User: How does an antibody grip a helical surface where lysines and arginines lie among glutamates, tyrosines and small hydrophobic patches? The target is the core-binding domain of the tyrosine recombinase XerA from Pyrococcus horikoshii.

Target: IVNSDILEEFATYLELEGKSKNTIRMYTYYLSKFFEEGYSPTARDALKFLAKLRKSGYSIRSLNLVIQALKSYFKFEG

Starting antibody Fv: VH: QVQLVQSGAEVKKPGASVKVSCKAFGYTYTGSYIHWVRQAPGQGLEWVGWIDNDPSDTRYAQKFQGRVTMTRDTSISTAYMELSRLRSDDTAVYYCAREEFTEDELKISWGQGTMVTVSS VL: DIQMTQSPSSVSASVGDRVTIACQASQYIFYNLNWYQQRPGKAPQLLIYAAENLESGVPSRFSGSGSGTDFTLTINSLQPEDFATYYCQQDLSSRWTFGGGTKLEIK

The predicted pose of the binder on its target:
């Protein structure tokens, strides 16, 4: 389940950090999938999500993008 | 450039099942998702569901839950959608669409469509 | 599910005209919005991804804009080959949803 209010706040945070529109699109896309799968914003669940994507055949480069998205979200959360 | 080639048109009676295939040619990433989308004559696009690559994970639209099964054979780059207990309102063109994540880019490619006609 | 509302449902225009098509999402979808062109008897073809990025091979007379809930597809200097049906689609959710379509007809 996706809470659009928190992701909207996150997108605003990304804009204030100077992130490009494409970066915001990709980060919100991956965070939306993360929450849709039922994960909580914890290090344990982040690792579970990354492991799932790796099994699905995501390249290391793509996983690094997802890692950046999750780390940015954790920073936003405090 | 990925090309998706679907199996040929099918004519079925109510109550039967149909299995449509979607084979990918060209550059493919193993991490791709295959979506199935249908379009009844003169109507808009309706999402049926998707299947992940590995592990095989699936999501179905609620109206198809219990009647649709999506499978995938990555060794031959082919995805399948099977729809059972067919009704006349299942008459539609069924499209596969491949969503792939290549580096920093999301790409979507569509198959040519498979007409499934359900008539008594 | 995220509802996508497209307007108008049809539009008549002449070659050379500027046409705009609107798409509204029932919740904030950021930039996670794609536009498709579908010619009769053909599969949908991706025109614009991430709200504003042209797919490879798409003429520059097509443009997309918007974010959040309100999006616009614009066709500048309409050409004969542009008469088709256009769909918006959100991909924020893995459960794709599409607008109802806009049929663009020659006047």
């Amino acid at each position: 389940i996706v809470n659009s209010d928190i992701l909207e706040e996150f997108a605003t945070y990304l804009e204030l950090e100077g992130k490009s529109k494409n970066t915001i699109r990709m980060y919100t896309y991956y965070l939306s999938k993360f929450f849709e799968e039922g994960y909580s914003p914890t290090a344990r669940d982040a690792l579970k999500f990354l492991a799932k994507l790796r099994k699905s055949g995501y390249s290391i480069r793509s996983l690094n993008l997802v890692i950046q998205a999750l780390k940015s979200y954790f920073k936003f959360e405090g | 450039q990925v090309q998706l080639v679907q199996s040929g048109a099918e004519v079925k009676k109510p109550g039967a099942s149909v299995k449509v295939s979607c084979k990918a040619f060209g550059y493919t990433y193993t991490g791709s998702y295959i979506h199935w989308v249908r379009q009844a004559p003169g109507q808009g696009l309706e999402w049926v569901g998707w299947i992940d690559n590995d592990p095989s994970d699936t999501r179905y639209a609620q109206k198809f839950q219990g009647r649709v099964t999506m499978t995938r054979d990555t060794s031959i780059s082919t995805a399948y959608m099977e729809l059972s207990r067919l009704r006349s309102d299942d008459t539609a063109v069924y499209y596969c669409a491949r969503e792939e994540f290549t580096e920093d880019e999301l790409k979507i490619s569509w198959g040519q469509g498979t007409m499934v006609t359900v008539s008594s | 599910d995220i509802q996508m509302t497209q307007s108008p449902s049809s539009v008549s225009a002449s070659v050379g005209d500027r046409v705009t098509i609107a798409c509204q999402a029932s919740q904030y979808i950021f930039y996670n919005l794609n536009w498709y062109q579908q010619r009769p008897g053909k599969a949908p073809q991706l025109l614009i991804y991430a709200a504003e990025n042209l797919e490879s091979g798409v003429p520059s007379r097509f443009s997309g804009s918007g974010s959040g809930t309100d999006f616009t597809l614009t066709i500048n200097s309409l050409q004969p080959e542009d008469f088709a049906t256009y769909y918006c689609q959100q991909d924020l959710s893995s459960r794709w949803t599409f607008g109802g379509g806009t049929k663009l007809e020659i006047k």

Reply: It has to cover nonpolar surface while finding partners for closely spaced charges of both signs. All structures and binding outcomes here are computational estimates, and none has been measured. Numbering runs sequentially along each chain, without an antibody numbering scheme.

User: What does heavy-chain F101V do?

Reply: Heavy-chain Phe101, in CDR-H3, rests against target Tyr29, Tyr30 and Tyr58. The modelled interaction is essentially unchanged, so the starting design remains the current lead. Valine keeps only Tyr58, suggesting that the wider aromatic contact is dispensable or offset by shifts nearby.

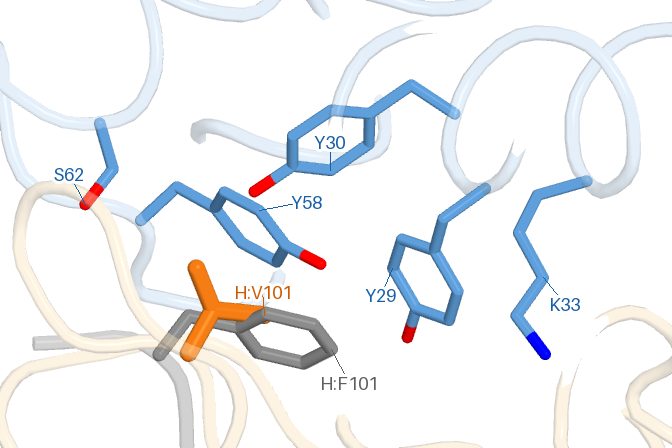
Heavy-chain F101V near target Tyr29, Tyr30 and Tyr58, with the old side chain gray, the new one orange and target residues blue. Each close-up shows one of several predicted models, with close polar atoms joined by dashes; the description keeps to bonds found in a majority of the models.

User: How about heavy-chain Y33E/P55A with light-chain E52D?

Reply: Heavy-chain Tyr33 in CDR-H1 grazes target Lys33, Leu53 and Tyr58, heavy-chain Pro55 has no stable partner, and light-chain Glu52 pairs with target Lys21. This design underperforms in silico and is dropped. The aspartate preserves the salt bridge and the alanine stays unengaged. Heavy-chain Glu33 pairs with target Lys33 but approaches Glu37, so repulsion may contribute.

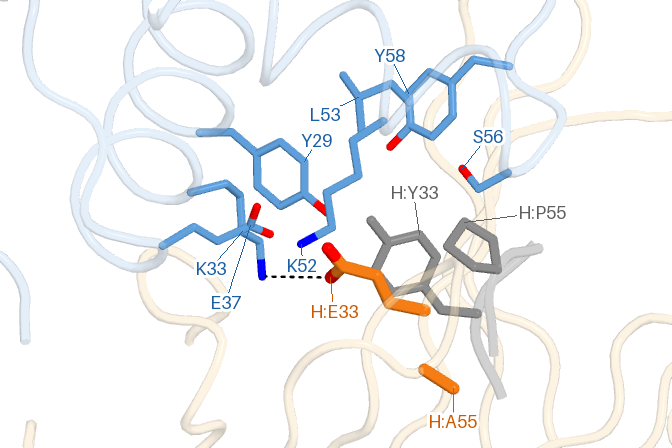
Heavy-chain Y33E/P55A with target Lys33, Glu37 and Lys52.

User: And heavy-chain D54S/E99W with light-chain S93H?

Reply: Heavy-chain Asp54 touches target Lys55, while heavy-chain Glu99 and light-chain Ser93 hydrogen-bond to target Tyr29 and Glu36, respectively. The modelled interaction gets weaker. The new serine bonds with target Lys55 and Ser56, and tryptophan meets Arg25 and Tyr29, but histidine loses the Glu36 bond. That loss, or the added bulk, may outweigh the gains.

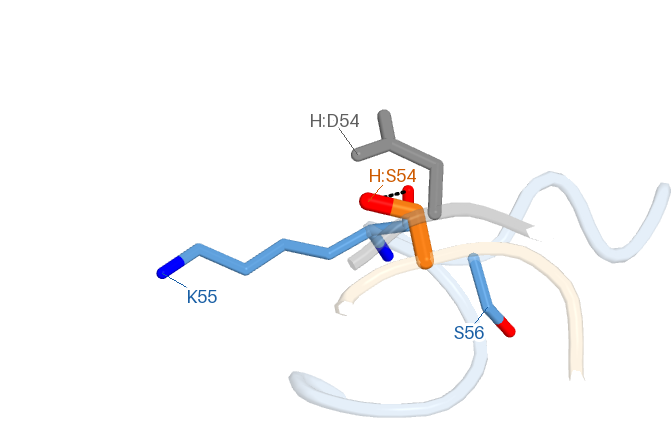
Heavy-chain D54S beside target Lys55 and Ser56.

User: What happens with heavy-chain E99Q and light-chain F30Y?

Reply: Heavy-chain Glu99 bonds to target Tyr29, and light-chain Phe30 in CDR-L1 covers target Leu7, Glu8, Ala11 and Thr28. The modelled interaction gets much stronger, making this the current lead. Glutamine only skims Tyr29, while the new tyrosine lies against target Ala11, Ile24 and Arg25. Light-chain Tyr28 gains target Leu7 and Ala11, plus a backbone hydrogen bond to Ser4. Better seating of CDR-L1 is plausible, though neither substitution is isolated.

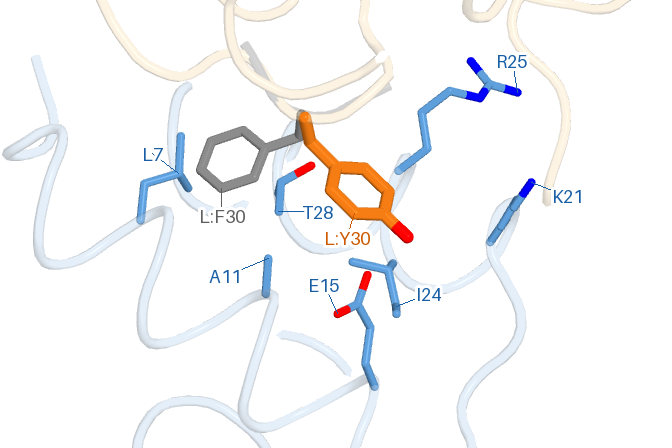
Light-chain F30Y among target Leu7, Ala11, Ile24 and Arg25.

User: What about heavy-chain D54W on that background?

Reply: Heavy-chain Asp54, in CDR-H2, now forms a salt bridge with target Lys55. The design performs comparably in silico and is not kept. Tryptophan spreads across target Lys52, Lys55 and Ser56, perhaps trading lost polar contacts for packing.

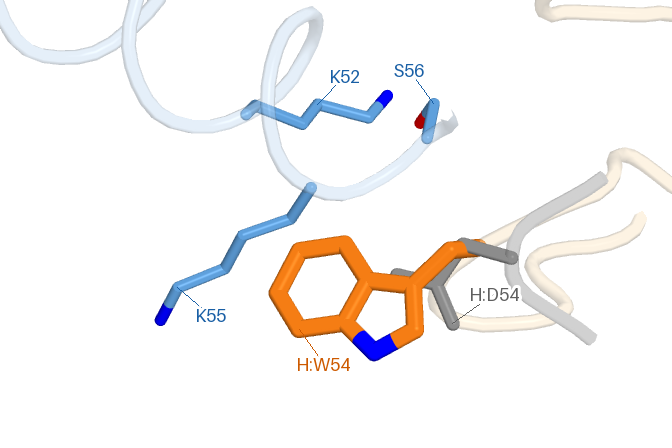
Heavy-chain D54W with target Lys52, Lys55 and Ser56.

User: How does heavy-chain E105W with light-chain N32M/L92F fare?

Reply: Heavy-chain Glu105 brushes target Arg25 and Met26. Light-chain Asn32 hydrogen-bonds to target Thr28, and light-chain Leu92 sits against target Leu7, Thr28 and Ser32. The design underperforms badly in silico. No reliable binding arrangement emerges, so new contacts are unknown; the larger side chains may crowd the interface.

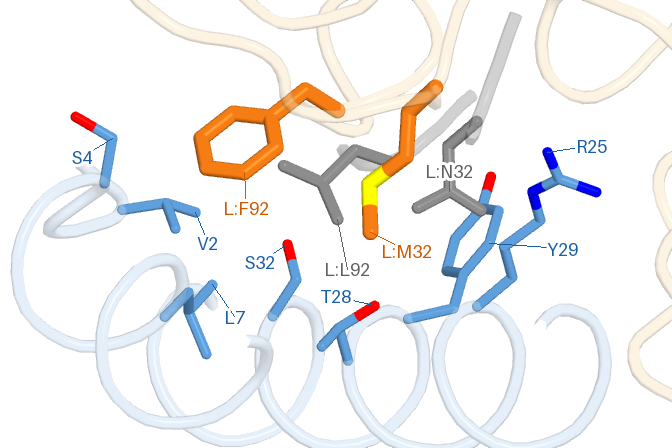
Light-chain N32M/L92F near target Leu7, Thr28 and Ser32.

User: And heavy-chain N53S with light-chain E52W?

Reply: Heavy-chain Asn53 bonds to the backbone of target Ser56, and light-chain Glu52 in CDR-L2 pairs with target Lys21. The modelled interaction gets far weaker, and the antibody's placement becomes uncertain. Tryptophan cannot form that salt bridge and serine has a shorter reach, so either could be responsible.

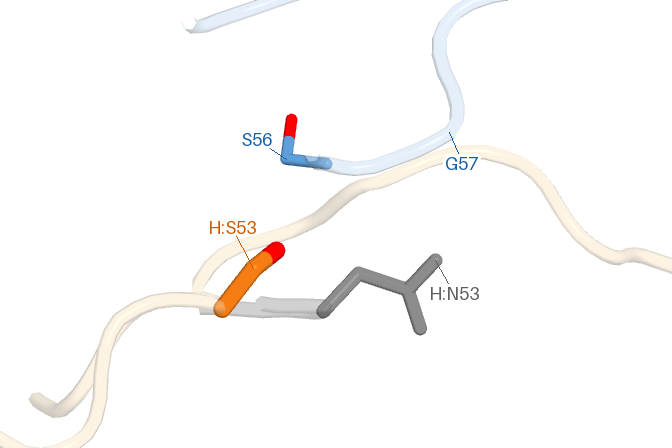
Heavy-chain N53S beside target Ser56 and Gly57.

User: What comes of heavy-chain Y33E/D52G/Q99E?

Reply: In the current lead, the tyrosine hydrogen-bonds to target Lys33 and Glu37, the aspartate bonds to Ser56, and the glutamine grazes Tyr29. The result is roughly a tie in silico, so the lead stays. Glycine has no lasting contact, but both glutamates bond to target Tyr29, and heavy-chain Glu33 also engages target Lys33 and Tyr58. Tolerance of restored heavy-chain Glu99 hints that light-chain F30Y matters more in the earlier pair, although compensation here is possible.

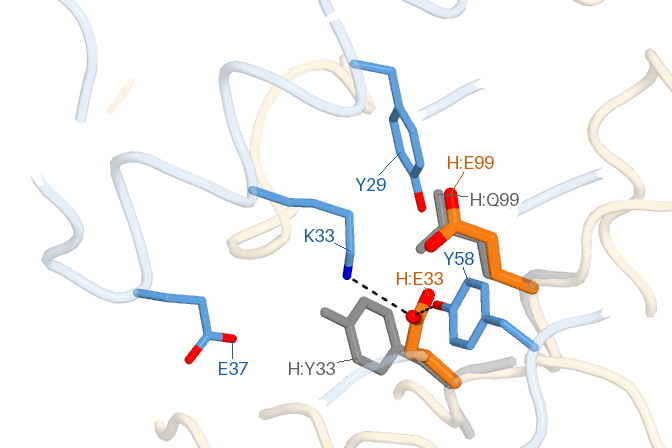
Heavy-chain Y33E/Q99E with target Tyr29, Lys33, Glu37 and Tyr58.

User: What about heavy-chain N53Q/F101P?

Reply: Heavy-chain Asn53 bonds to the target Ser56 backbone, and heavy-chain Phe101 contacts target Tyr29 and Tyr58. The modelled interaction holds steady, and neither substitution is retained. Both replacements preserve those contacts, probably because glutamine keeps an amide and proline still offers nonpolar surface.

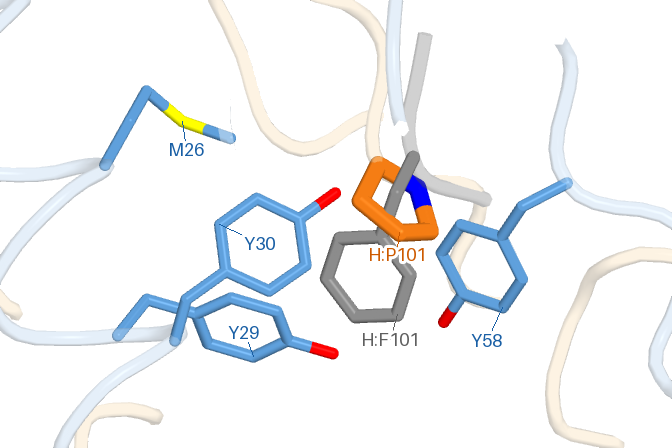
Heavy-chain F101P near target Tyr29, Tyr30 and Tyr58.

User: And heavy-chain G31W/D52F with light-chain L92S?

Reply: Heavy-chain Gly31 lies lightly against target Ser56 through Tyr58, and heavy-chain Asp52 bonds to Ser56. Light-chain Leu92, in CDR-L3, contacts target Leu7, Thr28 and Ser32. In silico, this underperforms by a wide margin and yields no trustworthy complex. Large rings may not fit beside the target loop, and serine gives up leucine's hydrophobic surface.

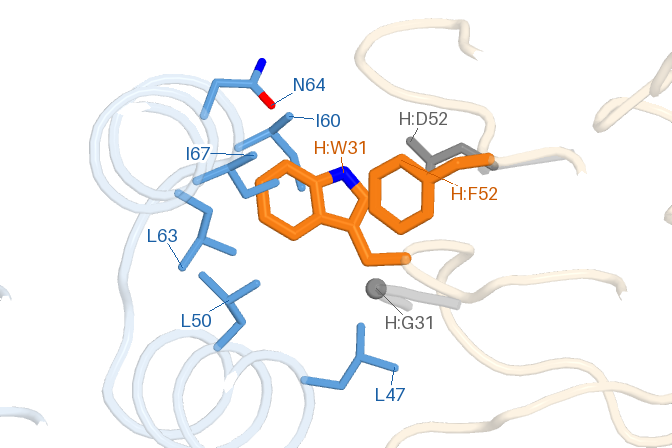
Heavy-chain G31W/D52F, with the old binder laid onto the new pose, near target Leu47, Leu50, Ile60 and Leu63.

User: What does light-chain A50G do?

Reply: Light-chain Ala50, in CDR-L2, leans on target Arg25. Predicted binding hardly moves, and alanine stays. Glycine scarcely reaches the arginine, suggesting that the methyl contact contributes little.

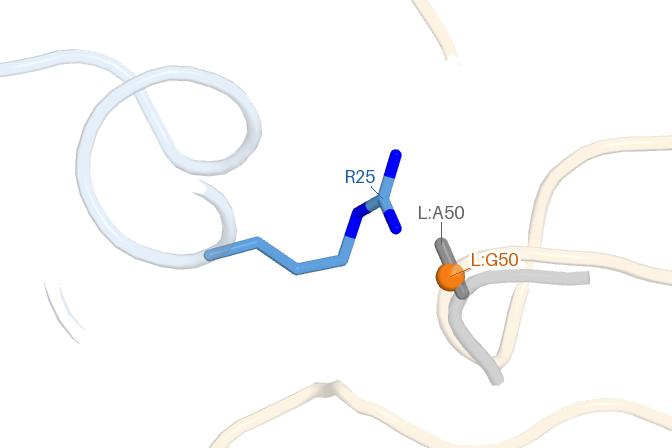
Light-chain A50G beside target Arg25.

User: How about light-chain D91P?

Reply: Light-chain Asp91, in CDR-L3, has only glancing contact with target Tyr29. The design slightly outperforms in silico and becomes the current lead. Proline itself merely brushes target Tyr29 and Lys33, which does not explain the gain. Elsewhere, heavy-chain Arg59 pairs with target Glu37 and heavy-chain Gln99 bonds to target Tyr29, while other contacts disappear. An indirect effect on loop shape is possible.

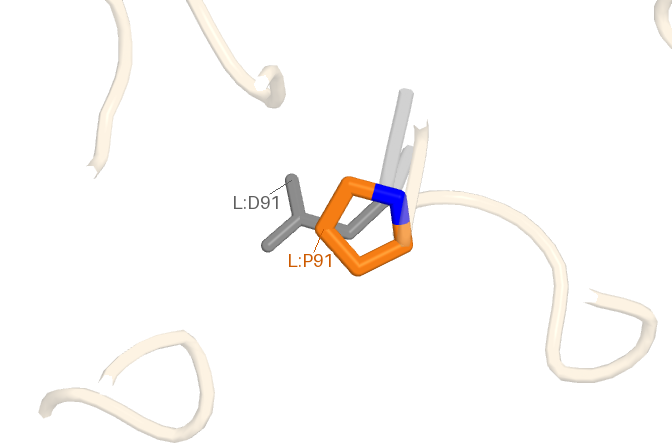
Light-chain D91P, with no target residue close enough to be drawn.

User: What happens with heavy-chain T102D?

Reply: Heavy-chain Thr102, in CDR-H3, skims target Tyr30 and Ser62. The modelled interaction stays about level, leaving the lead in place. Aspartate bonds to target Ser59 and Ser62 and forms a salt bridge with Arg61. Losses elsewhere, including the pairing of heavy-chain Arg59 with target Glu37, may cancel these gains.

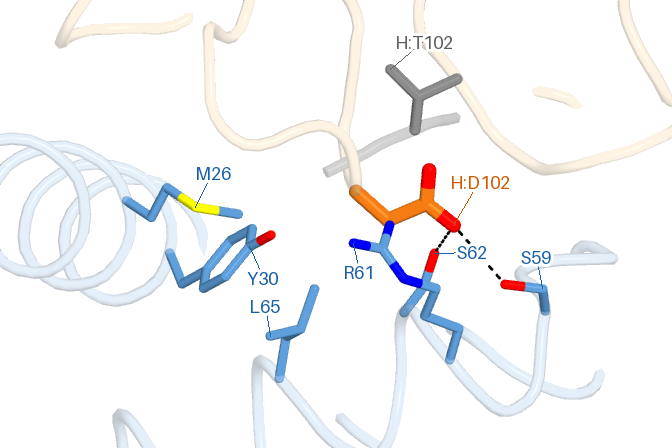
Heavy-chain T102D with target Ser59, Arg61 and Ser62.

User: And heavy-chain Y33W?

Reply: In this lead, heavy-chain Tyr33 only just reaches target Tyr58. There is little change in silico, so tyrosine remains. Tryptophan lies along target Lys33, suggesting room for a larger ring but little reward.

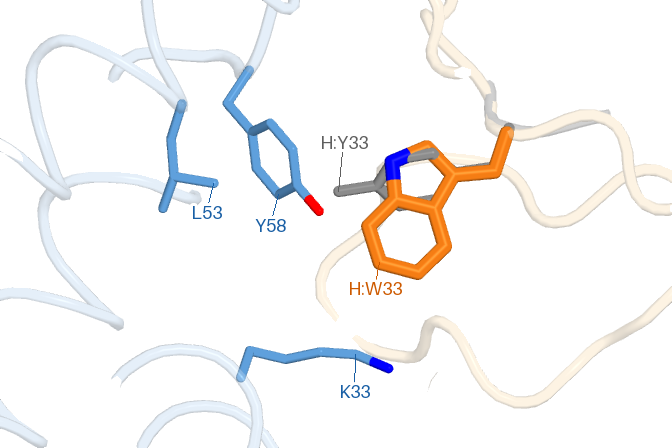
Heavy-chain Y33W near target Lys33, Leu53 and Tyr58.

User: What about heavy-chain F101V with light-chain Y28N/L92N?

Reply: Heavy-chain Phe101 contacts target Tyr58. Light-chain Tyr28 covers target Leu7, Glu8 and Ala11, and light-chain Leu92 meets target Ser32 and bonds through its backbone to Lys33. The modelled interaction gets much weaker, with no dependable geometry. Since F101V alone is tolerated in the starting design, lost light-chain packing is the likelier cause.

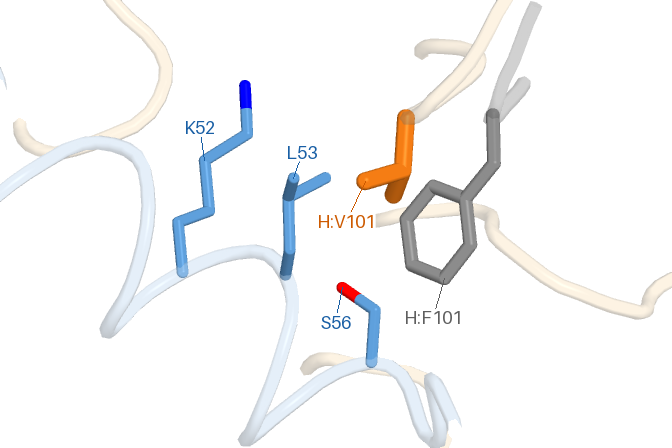
Heavy-chain F101V, with the old binder laid onto the new pose, near target Lys52, Leu53 and Ser56.

User: How does heavy-chain T102D/E105D with light-chain Y31L fare?

Reply: Heavy-chain Thr102 grazes target Tyr30 and Ser62, and heavy-chain Glu105 touches target Tyr29 and bonds to Tyr30. Light-chain Tyr31 rests on target Lys21 and Arg25. This design outperforms in silico and takes over as the current lead. Heavy-chain Asp102 bonds to target Ser59 and Ser62, heavy-chain Asp105 forms a salt bridge with target Arg25, and leucine keeps the Lys21 contact. The new charge pair may help. T102D alone is neutral, so the gain appears to need at least one of its companions.

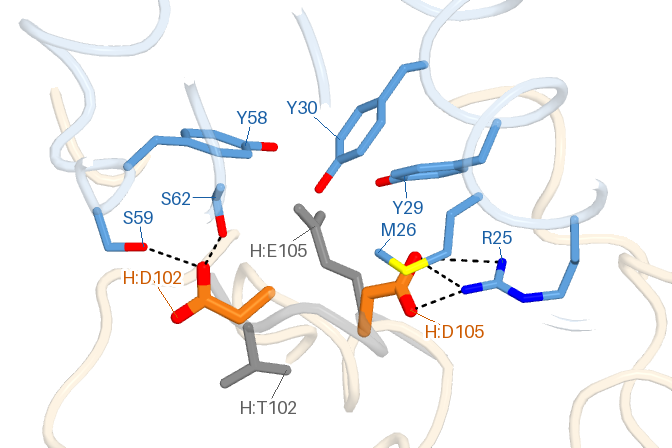
Heavy-chain T102D/E105D with target Arg25, Tyr30, Ser59 and Ser62.

User: And light-chain Y30K?

Reply: Light-chain Tyr30 lies against target Ile24 and Arg25. The substitution underperforms severely in silico, leaving the complex too uncertain to read. Lysine removes the ring and would bring positive charge near target Arg25 and Lys21, both plausible penalties.

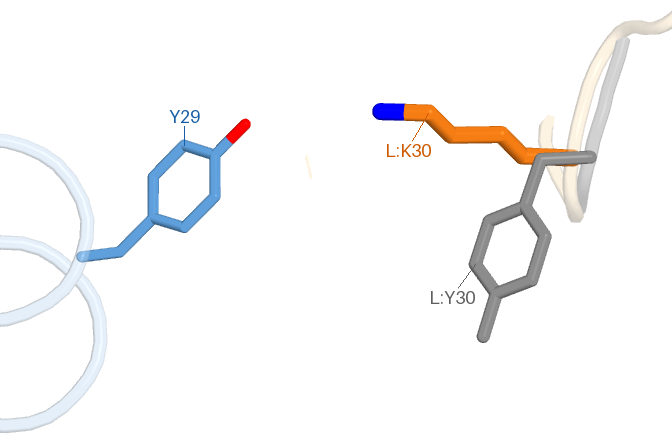
Light-chain Y30K, with the old binder laid onto the new pose, near target Tyr29.

User: Which design is best overall?

Reply: The one carrying heavy-chain E99Q/T102D/E105D and light-chain F30Y/Y31L/D91P. It far outperforms the start in silico, and its interface is confidently predicted.

Sequence: VH: QVQLVQSGAEVKKPGASVKVSCKAFGYTYTGSYIHWVRQAPGQGLEWVGWIDNDPSDTRYAQKFQGRVTMTRDTSISTAYMELSRLRSDDTAVYYCARQEFDEDDLKISWGQGTMVTVSS VL: DIQMTQSPSSVSASVGDRVTIACQASQYIYLNLNWYQQRPGKAPQLLIYAAENLESGVPSRFSGSGSGTDFTLTINSLQPEDFATYYCQQPLSSRWTFGGGTKLEIK

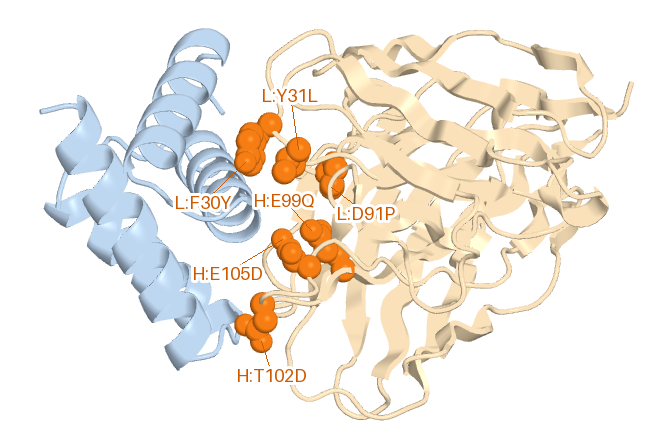
The whole complex, with the target pale blue, the binder pale orange and side chains that differ from the start as orange spheres.

User: What does this target want from a binder?

Reply: The predictions favor light-chain aromatics on the helices, with Tyr28 over target Leu7 and Ala11, and light-chain Tyr30 over target Ile24 and Arg25. They also favor keeping light-chain Leu92, though it only ever changes alongside other residues. Around this packing, light-chain Asn32 hydrogen-bonds to target Thr28, and light-chain Ser93 and Ser94 to target Glu36.

Acidic side chains meet the target's positive charges in the best model: light-chain Glu52 pairs with Lys21, and heavy-chain Asp54, Asp57, Glu103 and Asp105 pair with target Lys55, Lys52, Arg61 and Arg25, respectively. Not every contact seems essential, since heavy-chain positions 33, 54 and 101 accept quite different side chains.

The predictions argue against lysine at light-chain position 30, and against combinations that strip light-chain packing or replace hydrogen-bonding and charge-pairing residues with bulky hydrophobic ones. They favor new contacts only where the rest of the interface does not pay too much for them.